Side-chain swaps in a minibinder against DinB

The binder covered a surface of the damage-inducible protein DinB made up of histidine-rich helices, strands bearing aromatic and aliphatic side chains, and neighbouring loops. All structures and binding outcomes described here were predicted by computation, not measured.

Target sequence: MTIAELLVPEFDQEVARTRKMIALVPEDRFDFKPHEKSMTLGRLASHLAEMPHWLSTTLTTEVFEPGPDMKAFNASSLPAILAELDSRAASARALLATASDEDLAVTWTFRWNGHVVLSLPRHAVIRNMVLNHMVHHRAQLGVYLRLLDIPLPGTYGPSADETRGFA

Starting binder, 83 residues: SKTAEEVVEEKVGDKDPDFDFDQLFAEIEAEPGSMDAPPFELRFAGFMVLLDKINSGEITQEKANLVFDAFIEYVEQKEAEQQ

Predicted complex (target, then binder):
Amino acid sequence: MTIAELLVPEFDQEVARTRKMIALVPEDRFDFKPHEKSMTLGRLASHLAEMPHWLSTTLTTEVFEPGPDMKAFNASSLPAILAELDSRAASARALLATASDEDLAVTWTFRWNGHVVLSLPRHAVIRNMVLNHMVHHRAQLGVYLRLLDIPLPGTYGPSADETRGFA
Amino acid sequence: SKTAEEVVEEKVGDKDPDFDFDQLFAEIEAEPGSMDAPPFELRFAGFMVLLDKINSGEITQEKANLVFDAFIEYVEQKEAEQQ
Repeated sequence: MTIAELLVPEFDQEVARTRKMIALVPEDRFDFKPHEKSMTLGRLASHLAEMPHWLSTTLTTEVFEPGPDMKAFNASSLPAILAELDSRAASARALLATASDEDLAVTWTFRWNGHVVLSLPRHAVIRNMVLNHMVHHRAQLGVYLRLLDIPLPGTYGPSADETRGFA
Repeated sequence: SKTAEEVVEEKVGDKDPDFDFDQLFAEIEAEPGSMDAPPFELRFAGFMVLLDKINSGEITQEKANLVFDAFIEYVEQKEAEQQ
């Protein structure tokens, strides 16, 4: 079994779980912050949606050093955020599905402002910067939604808002 | 030992006393969830937060470069302590 054969099903599931959570974001509350030091709800949702693109970048470059024109993805509408997630996830999945173990062992280097930001095997970048990162911020998103009294789906088990019976 | 905020502020704060380092480091920490995260996660968080602030106009490119230089030095020192 290749590394890609293990990662593709996980990627599909984690993207689907992330999409389900983002879809619950109330557009009229994009400026909500649970604390003055927190990012806004809209920024958090956009941040999650852009993460699959890092998978694609990891697989299509060996050294990535963006110029000063690089922008973080930020959208002001929920449909735009979901479209970004869907588009980037589809492209990333296609690249991942064909990646060999040798491709995934290649060291990927990201540089910014004259510094090496990270330099790791592609599989470690995908694990840390895409999959683990997405789970981390999705958990944060769940807390934001809870504070806004929005019912939550279960992710790895039932949530408090789900039926506790057997129906 | 000094926090990342203390190290960066000492190197950069005298040059721009109006900059809100508390806000900056709260946002950086929010990315990995802890300033004890692996060095590459900290570097990436610093990049992402500073890029967003440059794009919004909250910080100039020149100021962001100074902050990032100081932050990378902090992370490199932390890396050396883990050997």

At the start, the binder's second helix met target Lys37, His133, His136 and His137, its third covered the hydrophobic patch around target Phe110, and its fourth lay against target Trp112, Asn113 and His115. Each mutant was made from, and compared with, the current lead, meaning the best design up to that point.

1. Swapping phenylalanine 47 to aspartate had a strongly negative predicted effect. The ring, on the third helix, had nestled among target Trp54, Met70, Phe110 and Trp112, and the mutant could not be placed reliably on the target. A small, charged side chain probably could neither fill this hydrophobic pocket nor repay the cost of shedding its water.

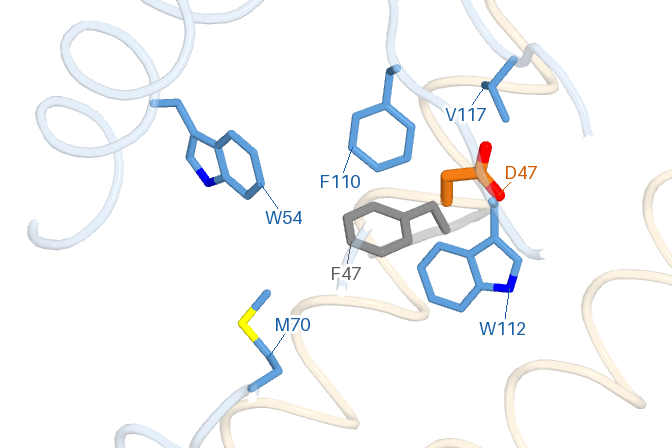
Binder phenylalanine 47 (gray) to aspartate (orange), with target Trp54, Met70, Phe110 and Trp112 in blue. Each close-up shows one of several predicted models, with close polar atoms joined by dashes; some don't hold up in repeat predictions, and the text doesn't count them.

2. A mutant combining alanine 30 to glutamate, phenylalanine 47 to lysine, methionine 48 to arginine and aspartate 52 to asparagine was predicted to bind far worse. No dependable model of the complex emerged. Charge at position 47 was again a plausible cause, but the swaps also removed the aspartate that had paired with target Arg43, so the blame could not be assigned.

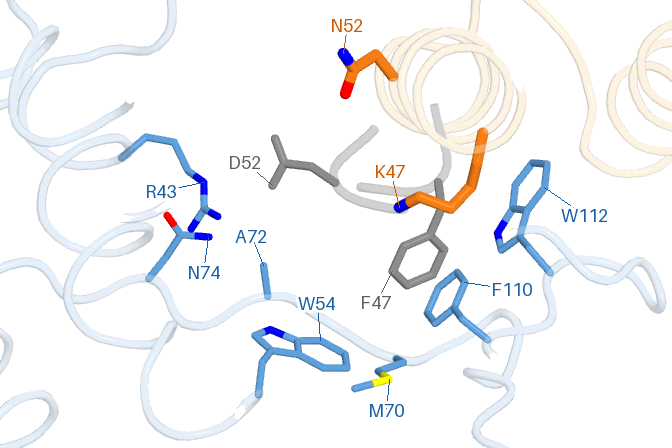
Phenylalanine 47 to lysine and aspartate 52 to asparagine, with target Arg43, Trp54, Asn74 and Trp112.

3. Predicted binding stayed about the same with alanine 30 to asparagine, glutamate 31 to serine, phenylalanine 44 to tryptophan and phenylalanine 68 to glycine. Positions 30 and 31 lost their hydrogen bonds to the target histidines, Gly68 only grazed target Trp112, and Trp44 retained contact with target Leu118 and Met129. The binder shifted, bringing its Leu51 against target Trp54, Pro66 and Phe110, which may have offset the losses. The swaps were not kept.

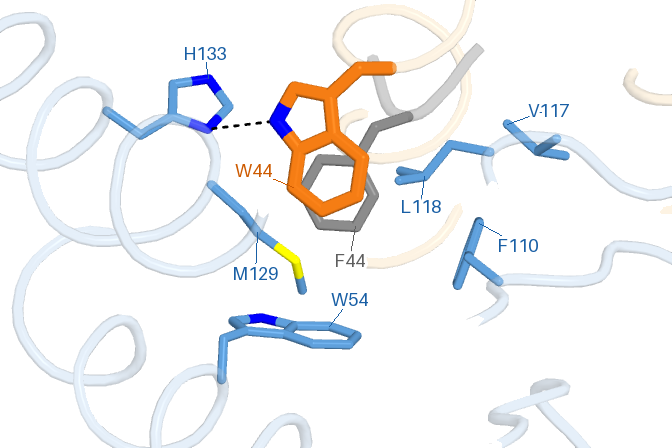
Phenylalanine 44 to tryptophan, with target Trp54, Phe110, Leu118 and Met129.

4. The predicted effect of glutamate 31 to serine, phenylalanine 40 to methionine, arginine 43 to phenylalanine and isoleucine 72 to leucine was negative. The original residues had engaged the target's histidine cluster, Leu120 and Asn128, Val117, and His115, respectively. The mutant's placement was too uncertain to show which change mattered.

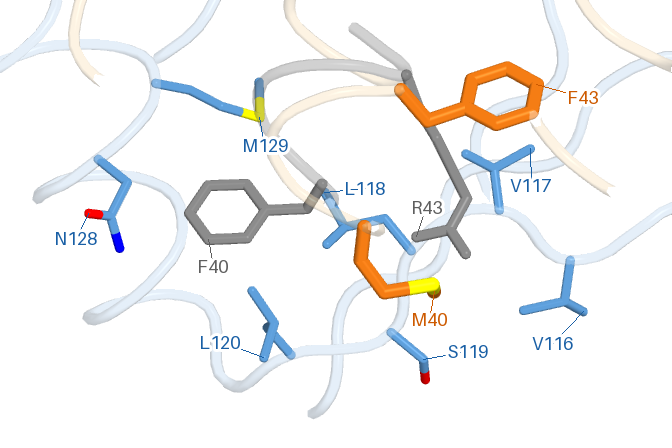
Phenylalanine 40 to methionine and arginine 43 to phenylalanine, with target Val117, Leu120 and Asn128.

5. With aspartate 16 to leucine, alanine 30 to glutamine, glutamate 41 to methionine and aspartate 52 to glutamate, the design was predicted to bind far better and became the current lead. Ala30 had offered only a backbone hydrogen bond to target His136. Glutamine, whose amide both donates and accepts hydrogen bonds, added bonds to target Gln140, Tyr144 and the Met39 backbone. Met41 settled against target Asn128, Glu52 touched target Arg43 without the former salt bridge, and Leu16, in a loop, made no lasting contact. Gln30 seemed the likeliest contributor, although it was never tested alone.

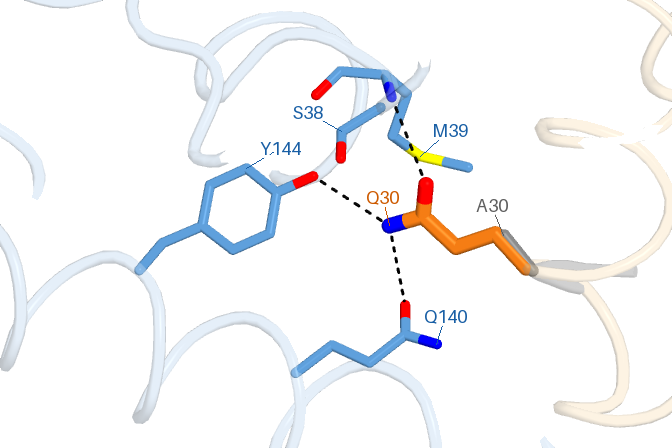
Alanine 30 to glutamine, with target Ser38, Met39, Gln140 and Tyr144.

6. Changing phenylalanine 40 to methionine gave a mutant predicted to bind worse. Methionine still reached target Leu118 and Leu120 but lost the ring's contacts with target Asn128 and Met129, and binder Gln30 lost its bond to target Tyr144. A broad, rigid ring probably spanned this patch better than a flexible chain.

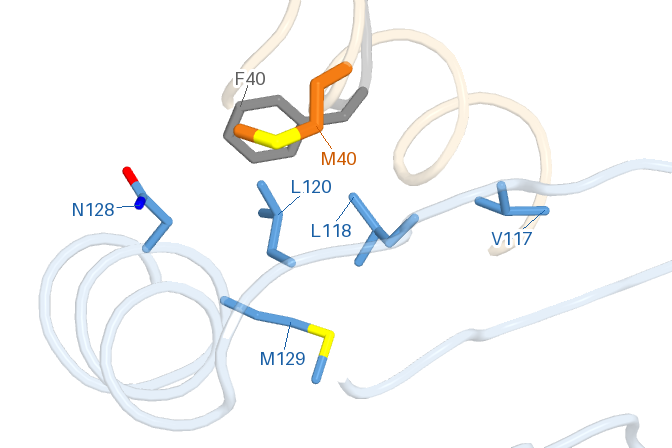
Phenylalanine 40 to methionine, with target Leu118, Leu120, Asn128 and Met129.

7. Together, glutamate 31 to alanine, arginine 43 to lysine, glutamate 52 to aspartate and phenylalanine 68 to glycine had a large negative predicted effect. Ala31 could not reproduce the hydrogen bonds to target His47, His133 and His137, Lys43 lost the bond to the target Val117 backbone, and Gly68 gave up most contact with target Trp112 and His115. These losses apparently outweighed a restored salt bridge from Asp52 to target Arg43.

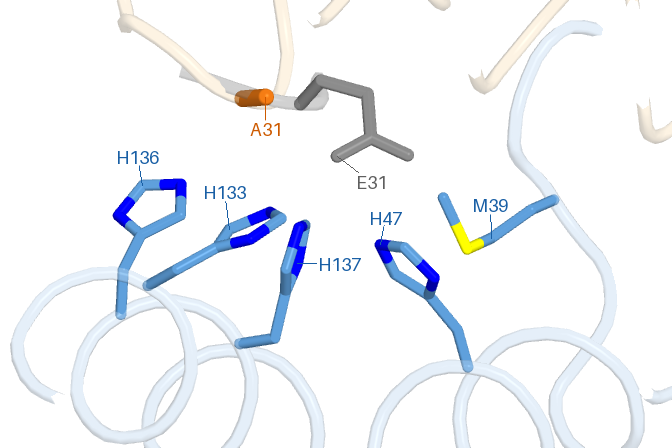
Glutamate 31 to alanine, with target His47, His133, His136 and His137.

8. The mutant carrying glutamate 27 to proline, leucine 50 to alanine, glutamate 52 to phenylalanine and phenylalanine 68 to methionine was predicted to bind far worse. It yielded no trustworthy bound arrangement. Leu50 and Phe68 had both rested on target Trp112, and proline, lacking a backbone amide hydrogen, may have disturbed the second helix, but these possibilities could not be separated.

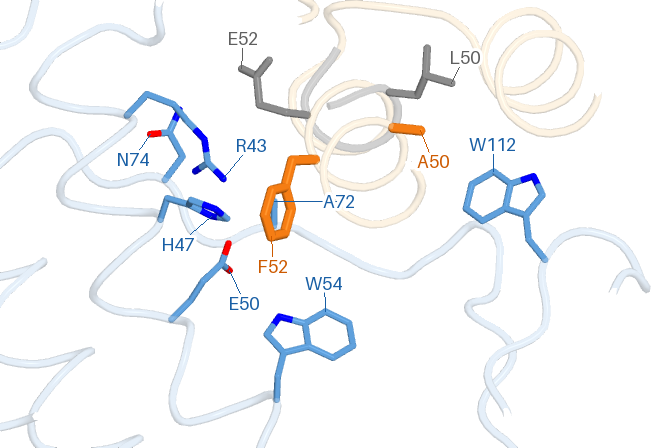
Glutamate 52 to phenylalanine and leucine 50 to alanine, with target Arg43, Trp54 and Trp112.

9. Aspartate 22 to serine left predicted binding essentially unchanged and was not adopted. A hydrogen bond to target Lys37 replaced the salt bridge, suggesting that a neutral polar partner sufficed for this loop residue.

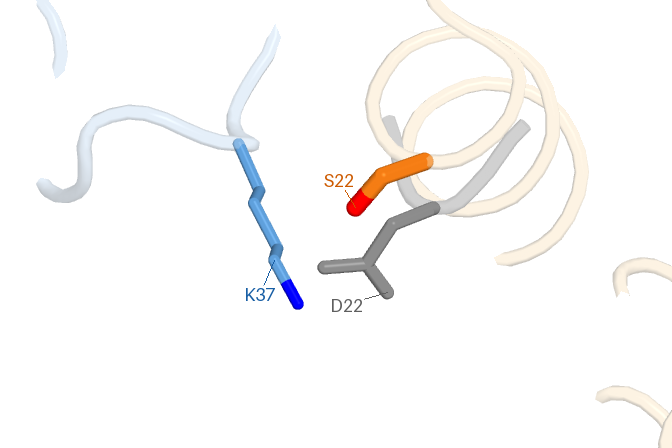
Aspartate 22 to serine, with target Lys37.

10. For arginine 43 to valine, phenylalanine 44 to leucine, methionine 48 to phenylalanine and aspartate 69 to asparagine, the predicted effect was strongly negative. Val43 lacked arginine's hydrogen bonds to the backbone of target Val116 and Val117, Leu44 no longer reached target Trp54, and Asn69 lost the bonds to target Asn113 and His115. Phe48 added contacts with target Met129 and His133, seemingly too little to compensate.

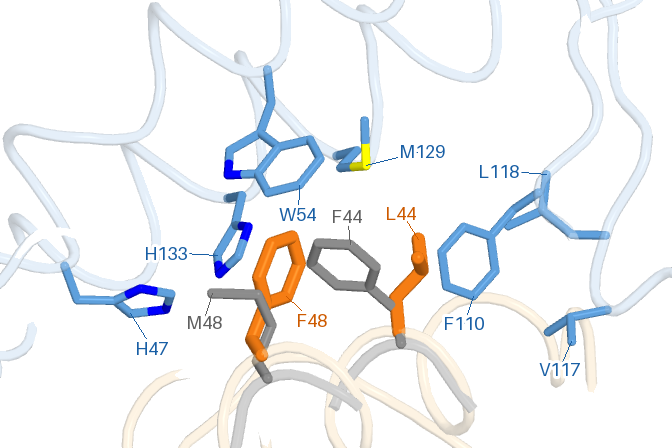
Phenylalanine 44 to leucine and methionine 48 to phenylalanine, with target His47, Trp54, Phe110 and Met129.

11. After the single swap of asparagine 55 to tyrosine, the design was predicted to bind far worse. Asn55, on the third helix, had lain against target Lys71 and bonded to the backbone of target Ala72, whereas tyrosine met target Asn74 instead. The ring was probably too bulky to preserve the small amide's fit with this loop.

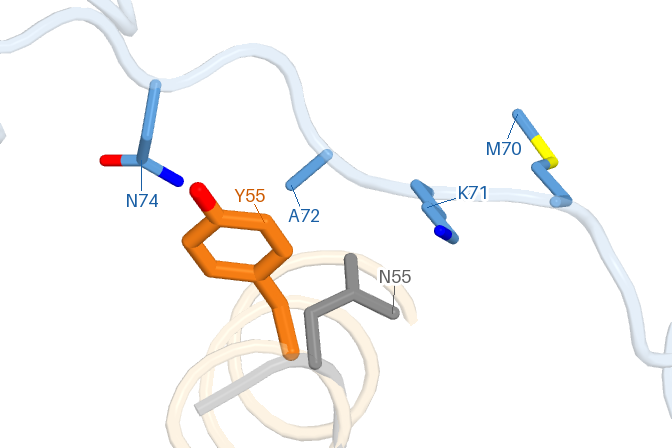
Asparagine 55 to tyrosine, with target Met70, Lys71, Ala72 and Asn74.

12. Proline 32 to alanine had a positive predicted effect, and this mutant became the current lead. Both residues merely brushed target His136, so direct contact did not explain the gain. Elsewhere, binder Glu27 formed a salt bridge with target Arg43, Glu31 gained packing against target His133, and Met41 moved from target Asn128 to Met129. Removing proline may have let the second helix settle more favorably.

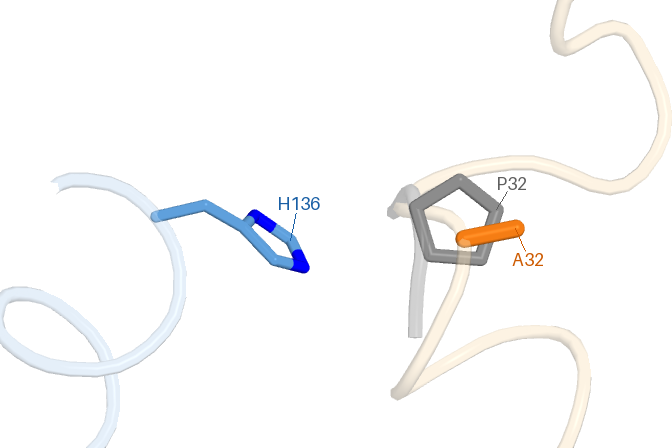
Proline 32 to alanine, with target His136.

13. Shortening glutamate 27 to aspartate was predicted to be roughly neutral, and glutamate was retained. The salt bridge to target Arg43 disappeared, leaving only glancing contact with target Lys37 and Met39. That bridge was therefore unlikely to account for the preceding gain.

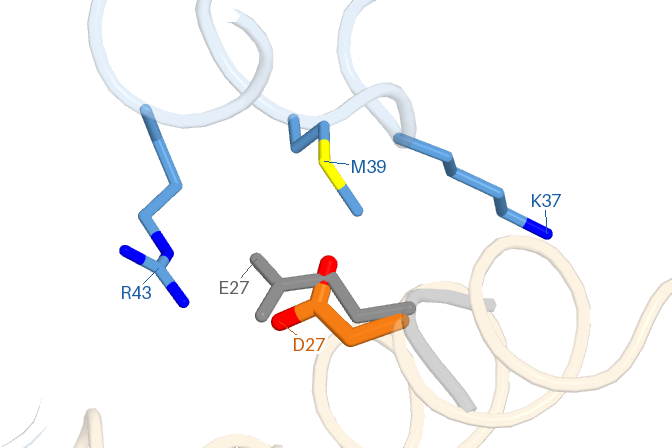
Glutamate 27 to aspartate, with target Lys37, Met39 and Arg43.

14. A mutant with glutamine 30 to phenylalanine, glutamate 31 to serine, aspartate 69 to serine and isoleucine 72 to serine was predicted to bind worse. Phe30 lay against target Met39, Gln140 and Tyr144, but positions 30 and 31 now made hydrogen bonds only through their backbone. The serines at 69 and 72 scarcely reached target His115. Added packing apparently did not make up for the combined losses.

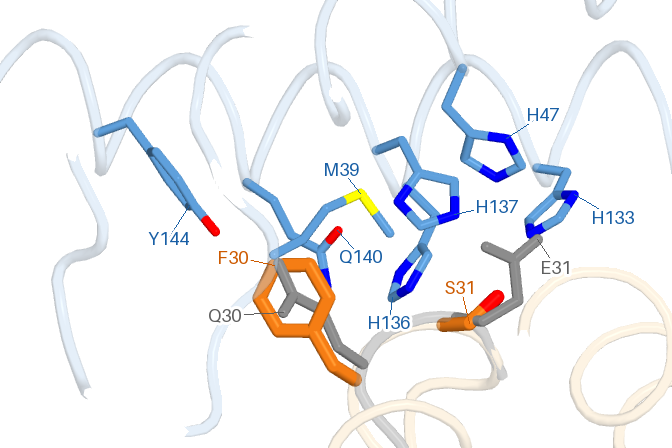
Glutamine 30 to phenylalanine and glutamate 31 to serine, with target Met39, His133, His136, Gln140 and Tyr144.

15. Trimming isoleucine 54 to valine made little difference to predicted binding, and the current lead stood. Valine fell short of target Trp112, which isoleucine had touched, suggesting that this contact was dispensable.

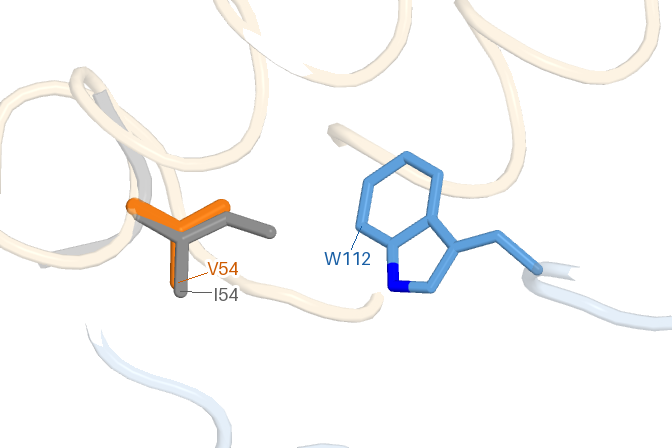
Isoleucine 54 to valine, with target Trp112.

The best design was mutant 12, which carried Leu16, Gln30, Ala32, Met41 and Glu52. It was predicted to bind far better than the starting binder, with a confidently modelled interface.

Final sequence: SKTAEEVVEEKVGDKLPDFDFDQLFAEIEQEAGSMDAPPFMLRFAGFMVLLEKINSGEITQEKANLVFDAFIEYVEQKEAEQQ

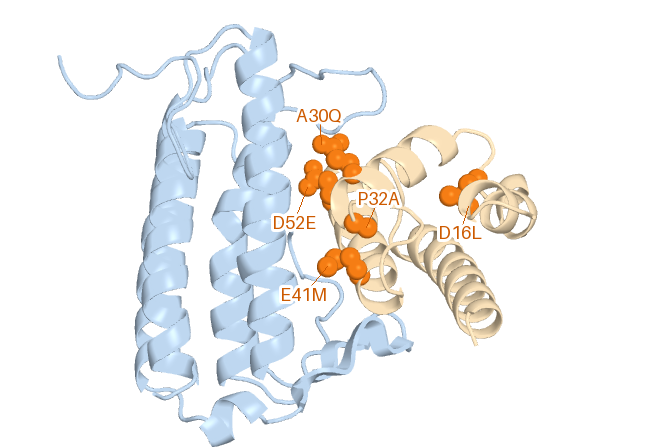
The final complex, with the target pale blue, the binder pale orange and side chains that differ from the start as orange spheres.

The predictions favored an aromatic core on the binder's third helix, flanked by well-placed hydrogen bonds. Single swaps supported Phe47 in the pocket lined by target Trp54 and Trp112, Phe40 between target Leu120 and Met129, and the compact amide of Asn55 beside the target Ala72 backbone. They also favored alanine over proline at position 32, while positions 22, 27 and 54 tolerated the smaller residues tried.

Combined swaps gave less direct support to Gln30 near target Gln140 and Tyr144, Glu31 among the target histidines, binder Arg43 and Asp69 along the target's strands, and aromatic rings at 44 and 68, although one shifted mutant lost Glu31 and Phe68 without a net penalty. The predictions argued against charge at position 47, a flexible chain at 40, a bulky ring at 55, and replacing hydrogen-bonding side chains with purely hydrophobic ones at 30 and 43.